Nanobody designs against 30S ribosomal protein S9

The target was protein S9 of the small ribosomal subunit, from a bacterium of the candidate phyla.

Target sequence: MSTVGKRKTAVARIRLFQKGKNKITVNEKDYKDYFQTEDMQGKVREPIDKMKITDKFDISILVKGGGLDAQAEATAHGIARALVKLDEEAYRKRLRKEELLTRDSRKKERKKPGLKRARKAPRWSKR

Starting nanobody: EVQLVESGGGLVQAGGSLRLSCAASGSDFSIKLMGWYRQAPGKQRVVVASITFLGRIYYSNSVKGRFTISRDNAKNTVYLQMNSLKPEDTAVYYCWLESFNGNEYWGQGTQVTVSS

Predicted structure:
Amino acid sequence: MSTVGKRKTAVARIRLFQKGKNKITVNEKDYKDYFQTEDMQGKVREPIDKMKITDKFDISILVKGGGLDAQAEATAHGIARALVKLDEEAYRKRLRKEELLTRDSRKKERKKPGLKRARKAPRWSKR
Amino acid sequence: EVQLVESGGGLVQAGGSLRLSCAASGSDFSIKLMGWYRQAPGKQRVVVASITFLGRIYYSNSVKGRFTISRDNAKNTVYLQMNSLKPEDTAVYYCWLESFNGNEYWGQGTQVTVSS
């Protein structure tokens, strides 16, 4: 899963890996080594903490442009977008599956009056 | 590792209500989707409702306006409030979830019977 976060001139490119060890890296460093204040570290975690996600993702962030605070905000924006995109993909995949099931059911039940030489058989669902 | 425990099924008169619940147990799991399926005698298992981890909800057309799905992420529990029940709602109801690592888990099912 890849997204982009932005703040002012800062750009953060996010890669999220769903099977991981809760590792967050920024420009190939641990995020706490790159963003050294608790305020900036909190911004990086905020999307995960706010959504109460407990799974072990690995998150790789490449940031450039702007100052460190803007980069932390761009990172937070990018992570939030990645989580929303995962949720939207799950929702869309579910809808697509259910549309296929509904279509198959309607195909099975479609009948045109007068097209069959045999008369309609009684159906259990009518009772 | 992950186990689903369903409750709340039973016998109810048409027009009545039931509340199903499903608690997921297991440490350090992440739930992408939770939902309910049902299987009436002689029919295929079909979706009733689902809810994503950010709360996006799907209902099948047959239950819209009568059933309400919700989830409590702190308790890892999904609920199905079933109102205005009809005999056609008679089925075994299965709790279902999908984790972010792609694994699916199914409950053992709870019988819901709606008498006319």

The site centred on a helical stretch of the target from V84 to E98, which mixed nonpolar and charged side chains. Beside it lay the M51–F57 segment and the loop residues Q18 and K19. Both chains are numbered sequentially, with no antibody numbering scheme. All structures and binding effects were computed rather than measured, and could be mistaken. Each design was made from, and compared with, the best one so far, called the template.

With F29S/S30N/L54Y, the nanobody was predicted to bind far less tightly. In the template, CDR1 residues F29 and S30 hydrogen-bonded to target T54 and D55, while L54 in CDR2 rested against target M51, V84 and D87. The variant had no reliable pose, so the loss could not be traced to one substitution.

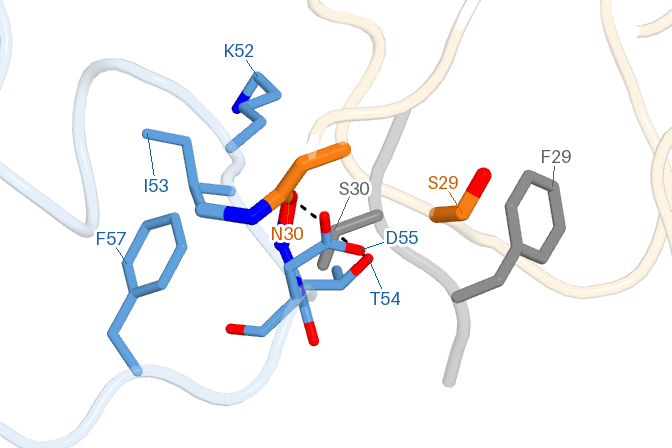
F29S and S30N near target T54 and D55, with old side chains gray, new ones orange and target residues blue. Here and below, any dashes link polar atoms that lie close in one sampled model; the description keeps to bonds found in a majority of the models.

The L33K/F53H variant was modelled as a much weaker binder. Binder L33 had touched target A90, and binder F53 had lain against target I53 and D87. No dependable pose emerged, though putting polar groups on these largely nonpolar contacts may have been costly.

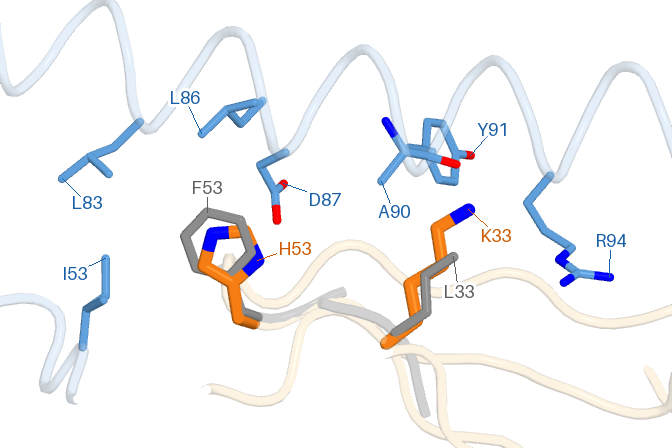
L33K and F53H, laid onto the template's pose near target I53, D87 and A90.

For F53I, predicted binding held about steady. Isoleucine kept the contact with target I53 and the backbone hydrogen bond to target D87. CDR1 lost hydrogen bonds to target T54 and D55, while CDR3 gained contacts with target Q18 and K97. An aromatic ring seemed dispensable here, and the template kept F53.

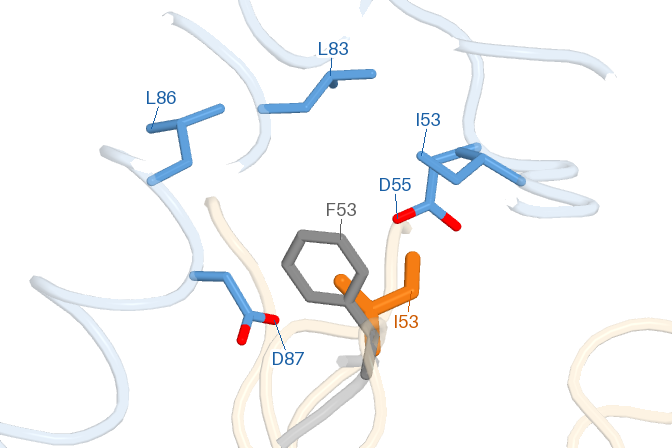
F53I beside target I53 and D87.

The computed verdict on S30P/L54F/F100T was sharply reduced binding. Proline removed the binder's S30 hydroxyl near target D55, phenylalanine enlarged the side chain facing target V84, and threonine replaced a CDR3 ring that had covered target D55, F57 and L86. Without a trustworthy pose, any of these could have been responsible.

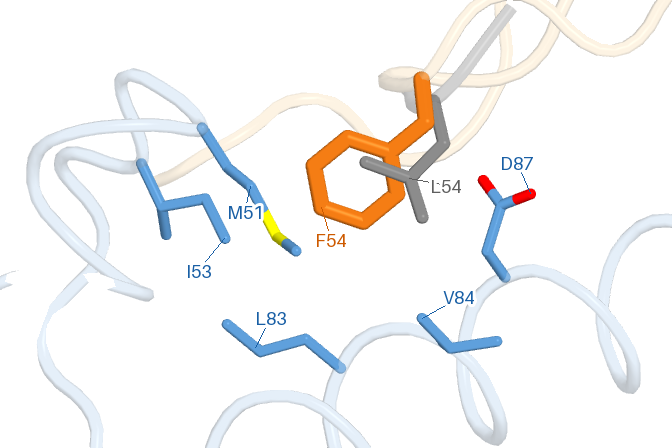
L54F, laid onto the template's pose near target M51, V84 and D87.

Following S30N/L54D/Y58E, the binder was expected to hold the target far more weakly. Its pose was uncertain, but charge repulsion was a plausible cause. Binder L54 had touched target D87, and binder Y58 had touched target L95 and E98, so both new carboxylates would have faced acids.

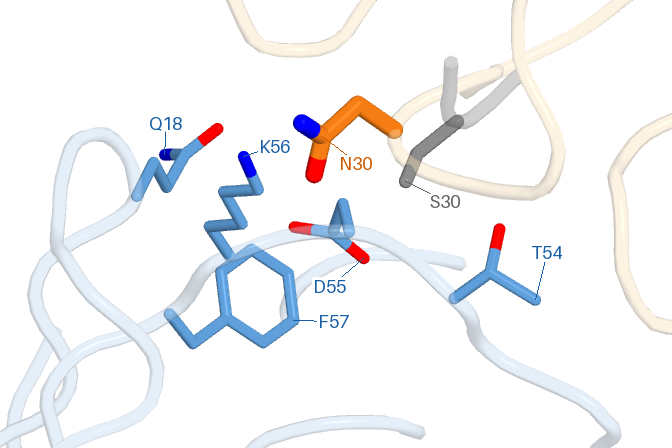
S30N, laid onto the template's pose near target D55.

The R56F variant came out as a weaker binder in the prediction, with no settled pose. The CDR2 arginine had formed salt bridges with target D87 and E88 and leaned on target Y91. Since this substitution stood alone, it suggested that a nonpolar ring could not replace a positive charge beside those acids.

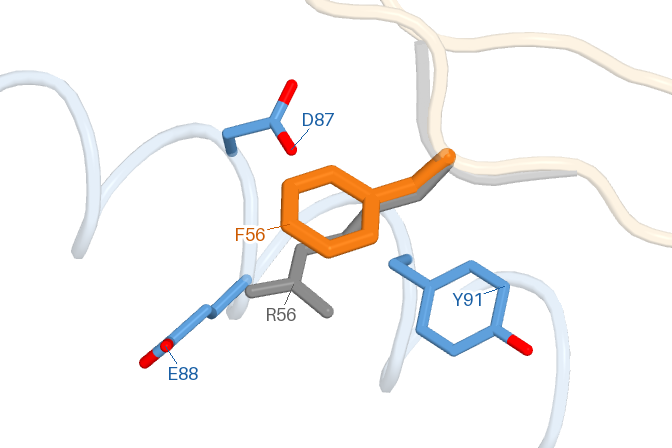
R56F, laid onto the template's pose near target D87, E88 and Y91.

With T52P/L54F/N101D, predicted binding deteriorated greatly. Binder T52 had hydrogen-bonded to target D87, which proline cannot do, and binder L54 had met the same acid and its nonpolar neighbours. Binder N101 had only grazed target K19. No credible pose was available to separate the effects.

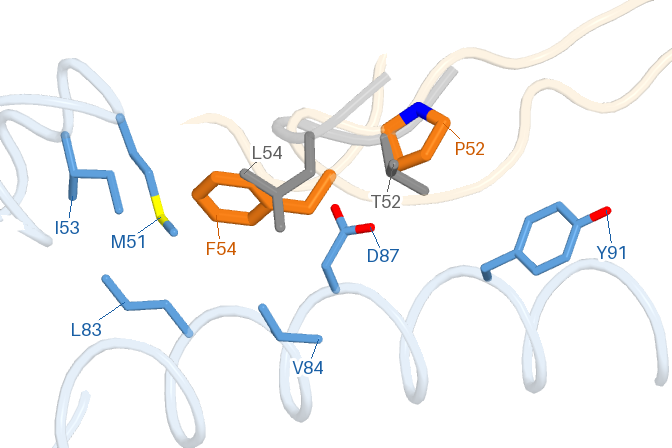
T52P and L54F, laid onto the template's pose near target V84, D87 and Y91.

The modelled verdict on S50H was improved binding. The CDR2 serine had hardly reached target R94, whereas histidine packed against target Y91, R94 and L95, apparently filling unused space along the helix. Binder Y37, in the framework, also gained a hydrogen bond to target E98, although CDR1 lost bonds to target T54 and D55. This became the template.

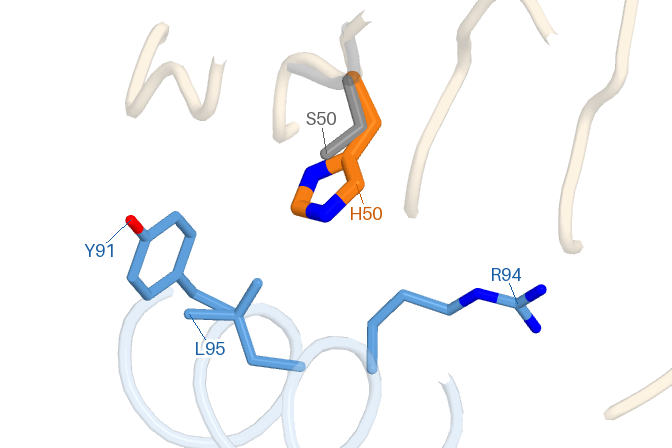
S50H against target Y91, R94 and L95, with the old binder laid onto the new pose.

Following L33I/F53E/N101I, the predicted grip on the target was much looser, and the pose was unresolved. Binder L33 had touched target A90 and R94, while binder N101 made little contact. Binder F53 had sat among target M51, I53, L86 and D87, so a glutamate in that greasy, partly acidic setting was the likeliest problem.

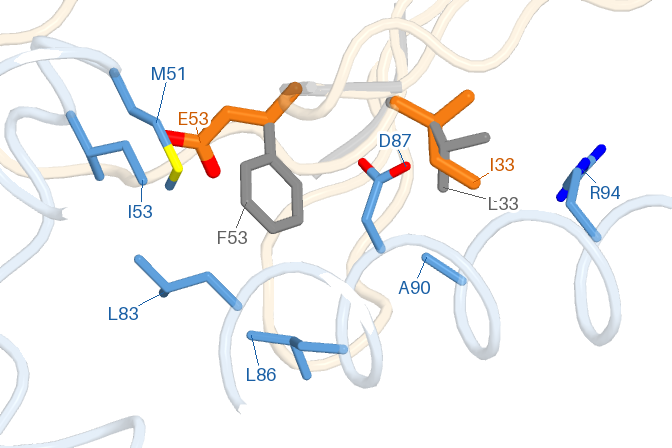
L33I and F53E, laid onto the template's pose near target I53, D87 and R94.

The D28N/L33I/S99T variant was predicted to bind better and became the template. Binder I33 kept the contact with target R94 but not A90, and binder F53 newly reached target L83. Binder positions 28 and 99 had no stable contact before or after. The contacts did not explain the gain, but L33I was evidently tolerable.

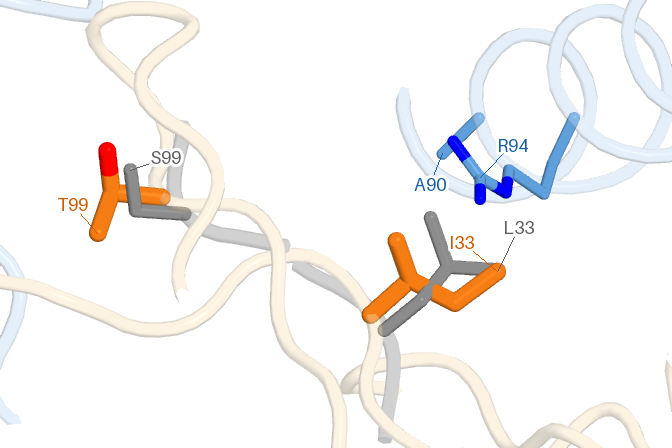
L33I and S99T, with target A90 and R94.

For K32L/H50N/G102L, computed binding improved. Binder L32 touched target A90 as lysine had, while binder N50 gave up most of histidine's packing on the helix. In CDR3, L102 reached target Q18, where glycine had made no lasting contact, and binder F100 and N101 gained hydrogen bonds to that residue. This added hold may have outweighed the lost packing. All three substitutions were carried forward.

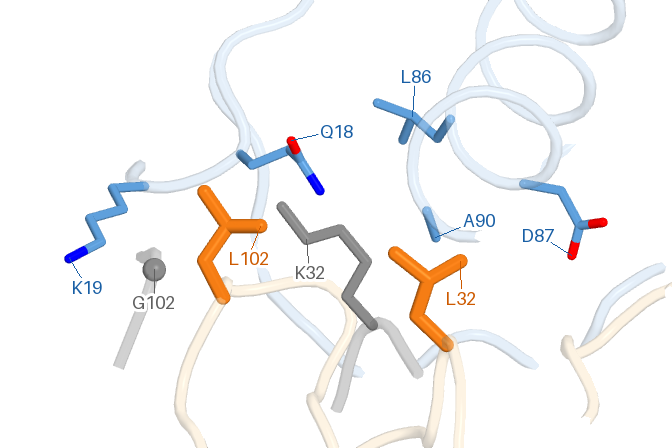
K32L and G102L, with target A90 and Q18.

The predicted verdict on L54I/T99I was reduced binding. Isoleucine at binder position 54 kept leucine's contacts with target V84 and D87, and binder position 99 still only brushed target D55. However, binder N101 lost its hydrogen bonds to the backbone of target Q18 and K56, suggesting a disturbance of CDR3.

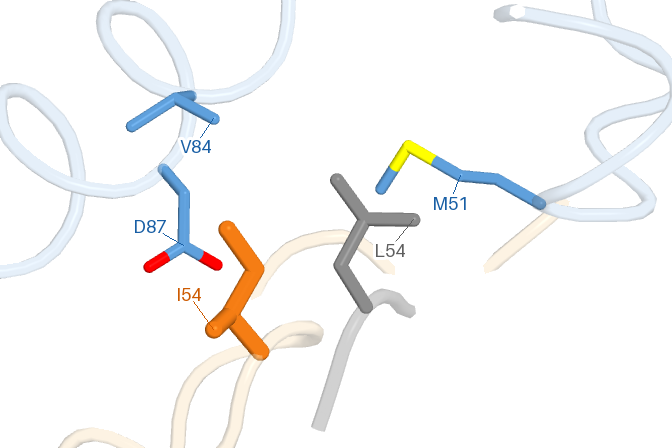
L54I beside target M51, V84 and D87.

With S30W/L54K/L102I, the nanobody was expected to bind less tightly. Binder W30 spread across target I53, D55, F57, L83 and L86 but lacked serine's side-chain hydrogen bonds. Binder K54 kept leucine's contacts and added target M51, without a salt bridge to target D87, while binder I102 largely let go of target Q18. The pose shifted, and binder F100 lost contacts with target Q18 and I53, perhaps crowded out by the tryptophan.

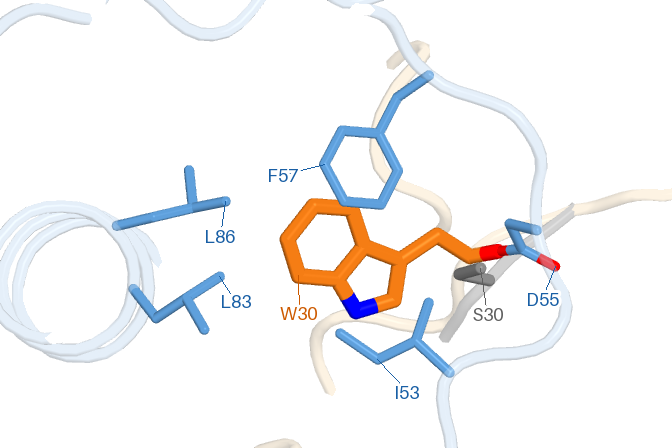
S30W among target I53, D55, F57, L83 and L86, with the old binder laid onto the new pose.

The R56Y/Y58N/E98D variant was modelled as binding worse. Binder Y56 hydrogen-bonded to target E88 in place of arginine's salt bridges. Binder N58 traded packing on target L95 and E98 for a hydrogen bond to the latter. In CDR3, shortening the binder's own E98 kept its salt bridge to target R94 but lost the one to K93. The new hydrogen bonds apparently did not repay these losses.

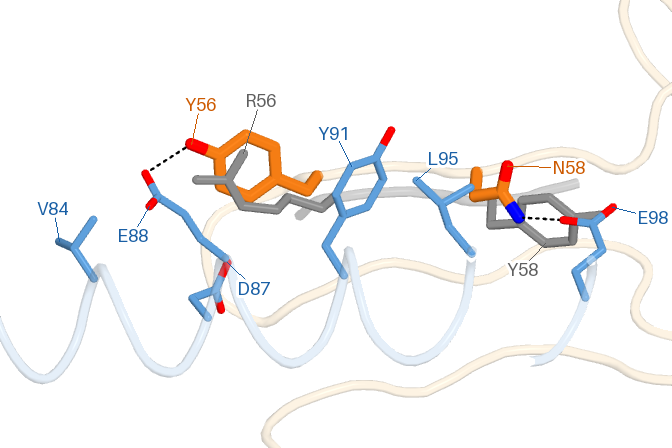
R56Y and Y58N near target D87, E88, L95 and E98.

For L54I/F100S/N101S, predicted binding fell steeply. Binder I54 retained leucine's contacts, but binder S100 kept only a backbone bond to target Q18, losing the packing on target I53, D55 and F57. Binder S101 lost the hydrogen bonds to target Q18, D55 and K56, and binder L102 left target Q18. The stripped CDR3 interface probably accounted for much of the drop.

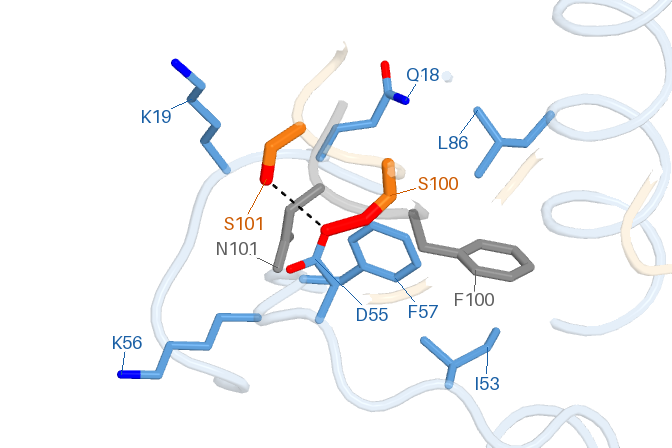
F100S and N101S near target Q18, I53, D55, K56 and F57.

The computed verdict on Y58L was essentially unchanged binding. Tyrosine had lain against target L95 and E98, and leucine instead met target Y91, R94 and L95. One nonpolar contact seemed to serve as well as the other, and the template kept Y58.

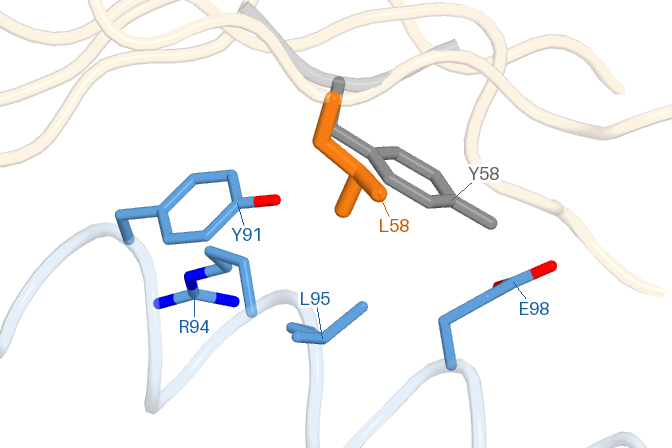
Y58L beside target Y91, R94, L95 and E98.

Following M34A/N50F, the binder was predicted to hold the target more tightly. Binder F50 packed against target Y91, R94 and L95, where asparagine had scarcely reached R94. Binder Y37 regained its hydrogen bond to target E98, though binder S30 lost one to target D55. Binder position 34 made no steady contact either way. The ring was the likelier source of the gain, echoing S50H, but M34A was not tested separately. Both entered the template.

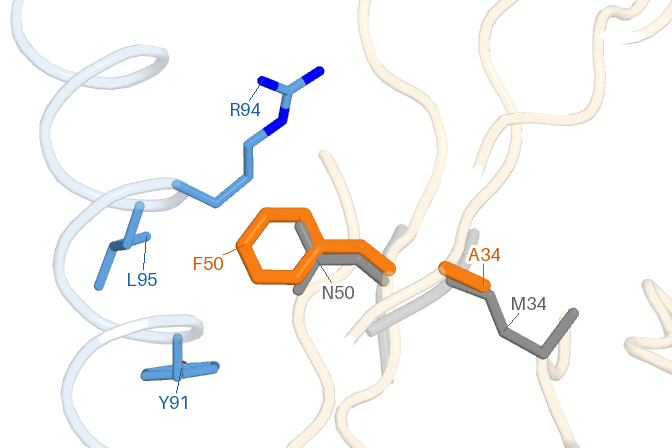
M34A and N50F, with target Y91, R94 and L95.

The R56N/Y58W/F100Y variant had weaker predicted binding. Binder N56 reduced the salt bridge with target D87 to a hydrogen bond and no longer touched target E88. Binder W58 kept tyrosine's contacts with target Y91 and L95. Binder Y100 kept its predecessor's packing and added target L86, but lost a backbone bond to target D55, while neighbouring CDR3 contacts with target K19 and K56 also went. The missing positive charge was again a plausible contributor.

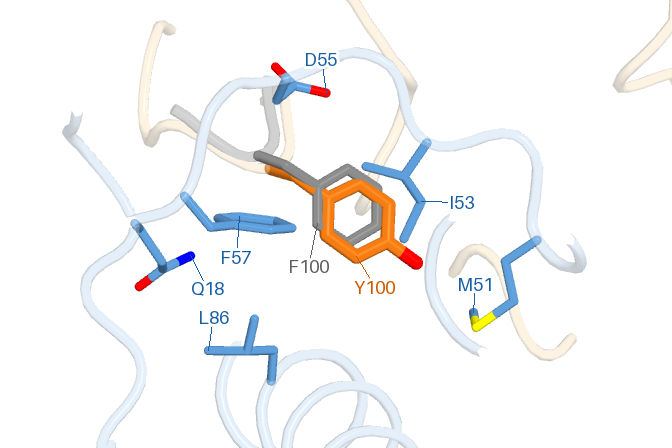
F100Y near target I53, D55, F57 and L86.

The best design overall was the M34A/N50F template, which differed from the start by D28N/K32L/L33I/M34A/S50F/S99T/G102L. It was predicted to bind far better than the starting nanobody, with a confidently modelled interface.

Final sequence: EVQLVESGGGLVQAGGSLRLSCAASGSNFSILIAGWYRQAPGKQRVVVAFITFLGRIYYSNSVKGRFTISRDNAKNTVYLQMNSLKPEDTAVYYCWLETFNLNEYWGQGTQVTVSS

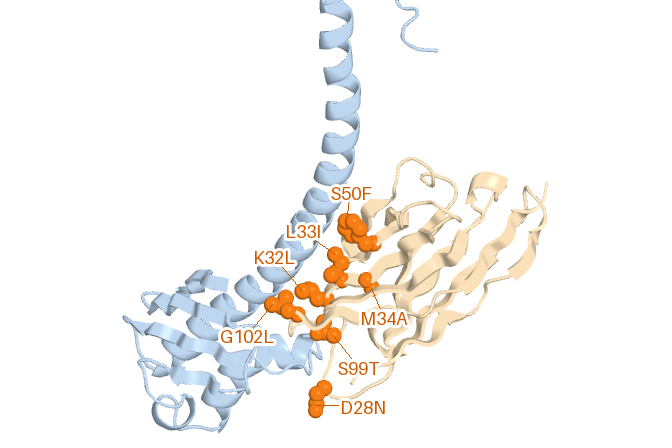
The final complex, with the target pale blue, the binder pale orange and side chains that differ from the start as orange spheres.

Along the target's helix, the predictions favored a ring at binder position 50 to cover target Y91, R94 and L95, with tyrosine or leucine at binder position 58 alongside. Around target D87, they favored keeping binder T52 for its hydrogen bond, R56 for its charge, and nonpolar side chains at 53 (phenylalanine or isoleucine) and 54 (leucine). Binder L32 and I33 lay over target A90, while binder Y37, W96 and E104 engaged target R94.

On the target's Q18 loop and I53–F57 segment, the predictions favored a small polar residue at binder position 30, phenylalanine at 100, hydrogen-bonding asparagine at 101 and leucine at 102. They argued against removing binder R56, placing acids near target D87 or E98, putting polar residues at binder position 53, or shrinking binder F100. Every design that replaced binder S30 or L54 also fared worse. Apart from the R56 result, these cautions rested on combined substitutions and were therefore less certain.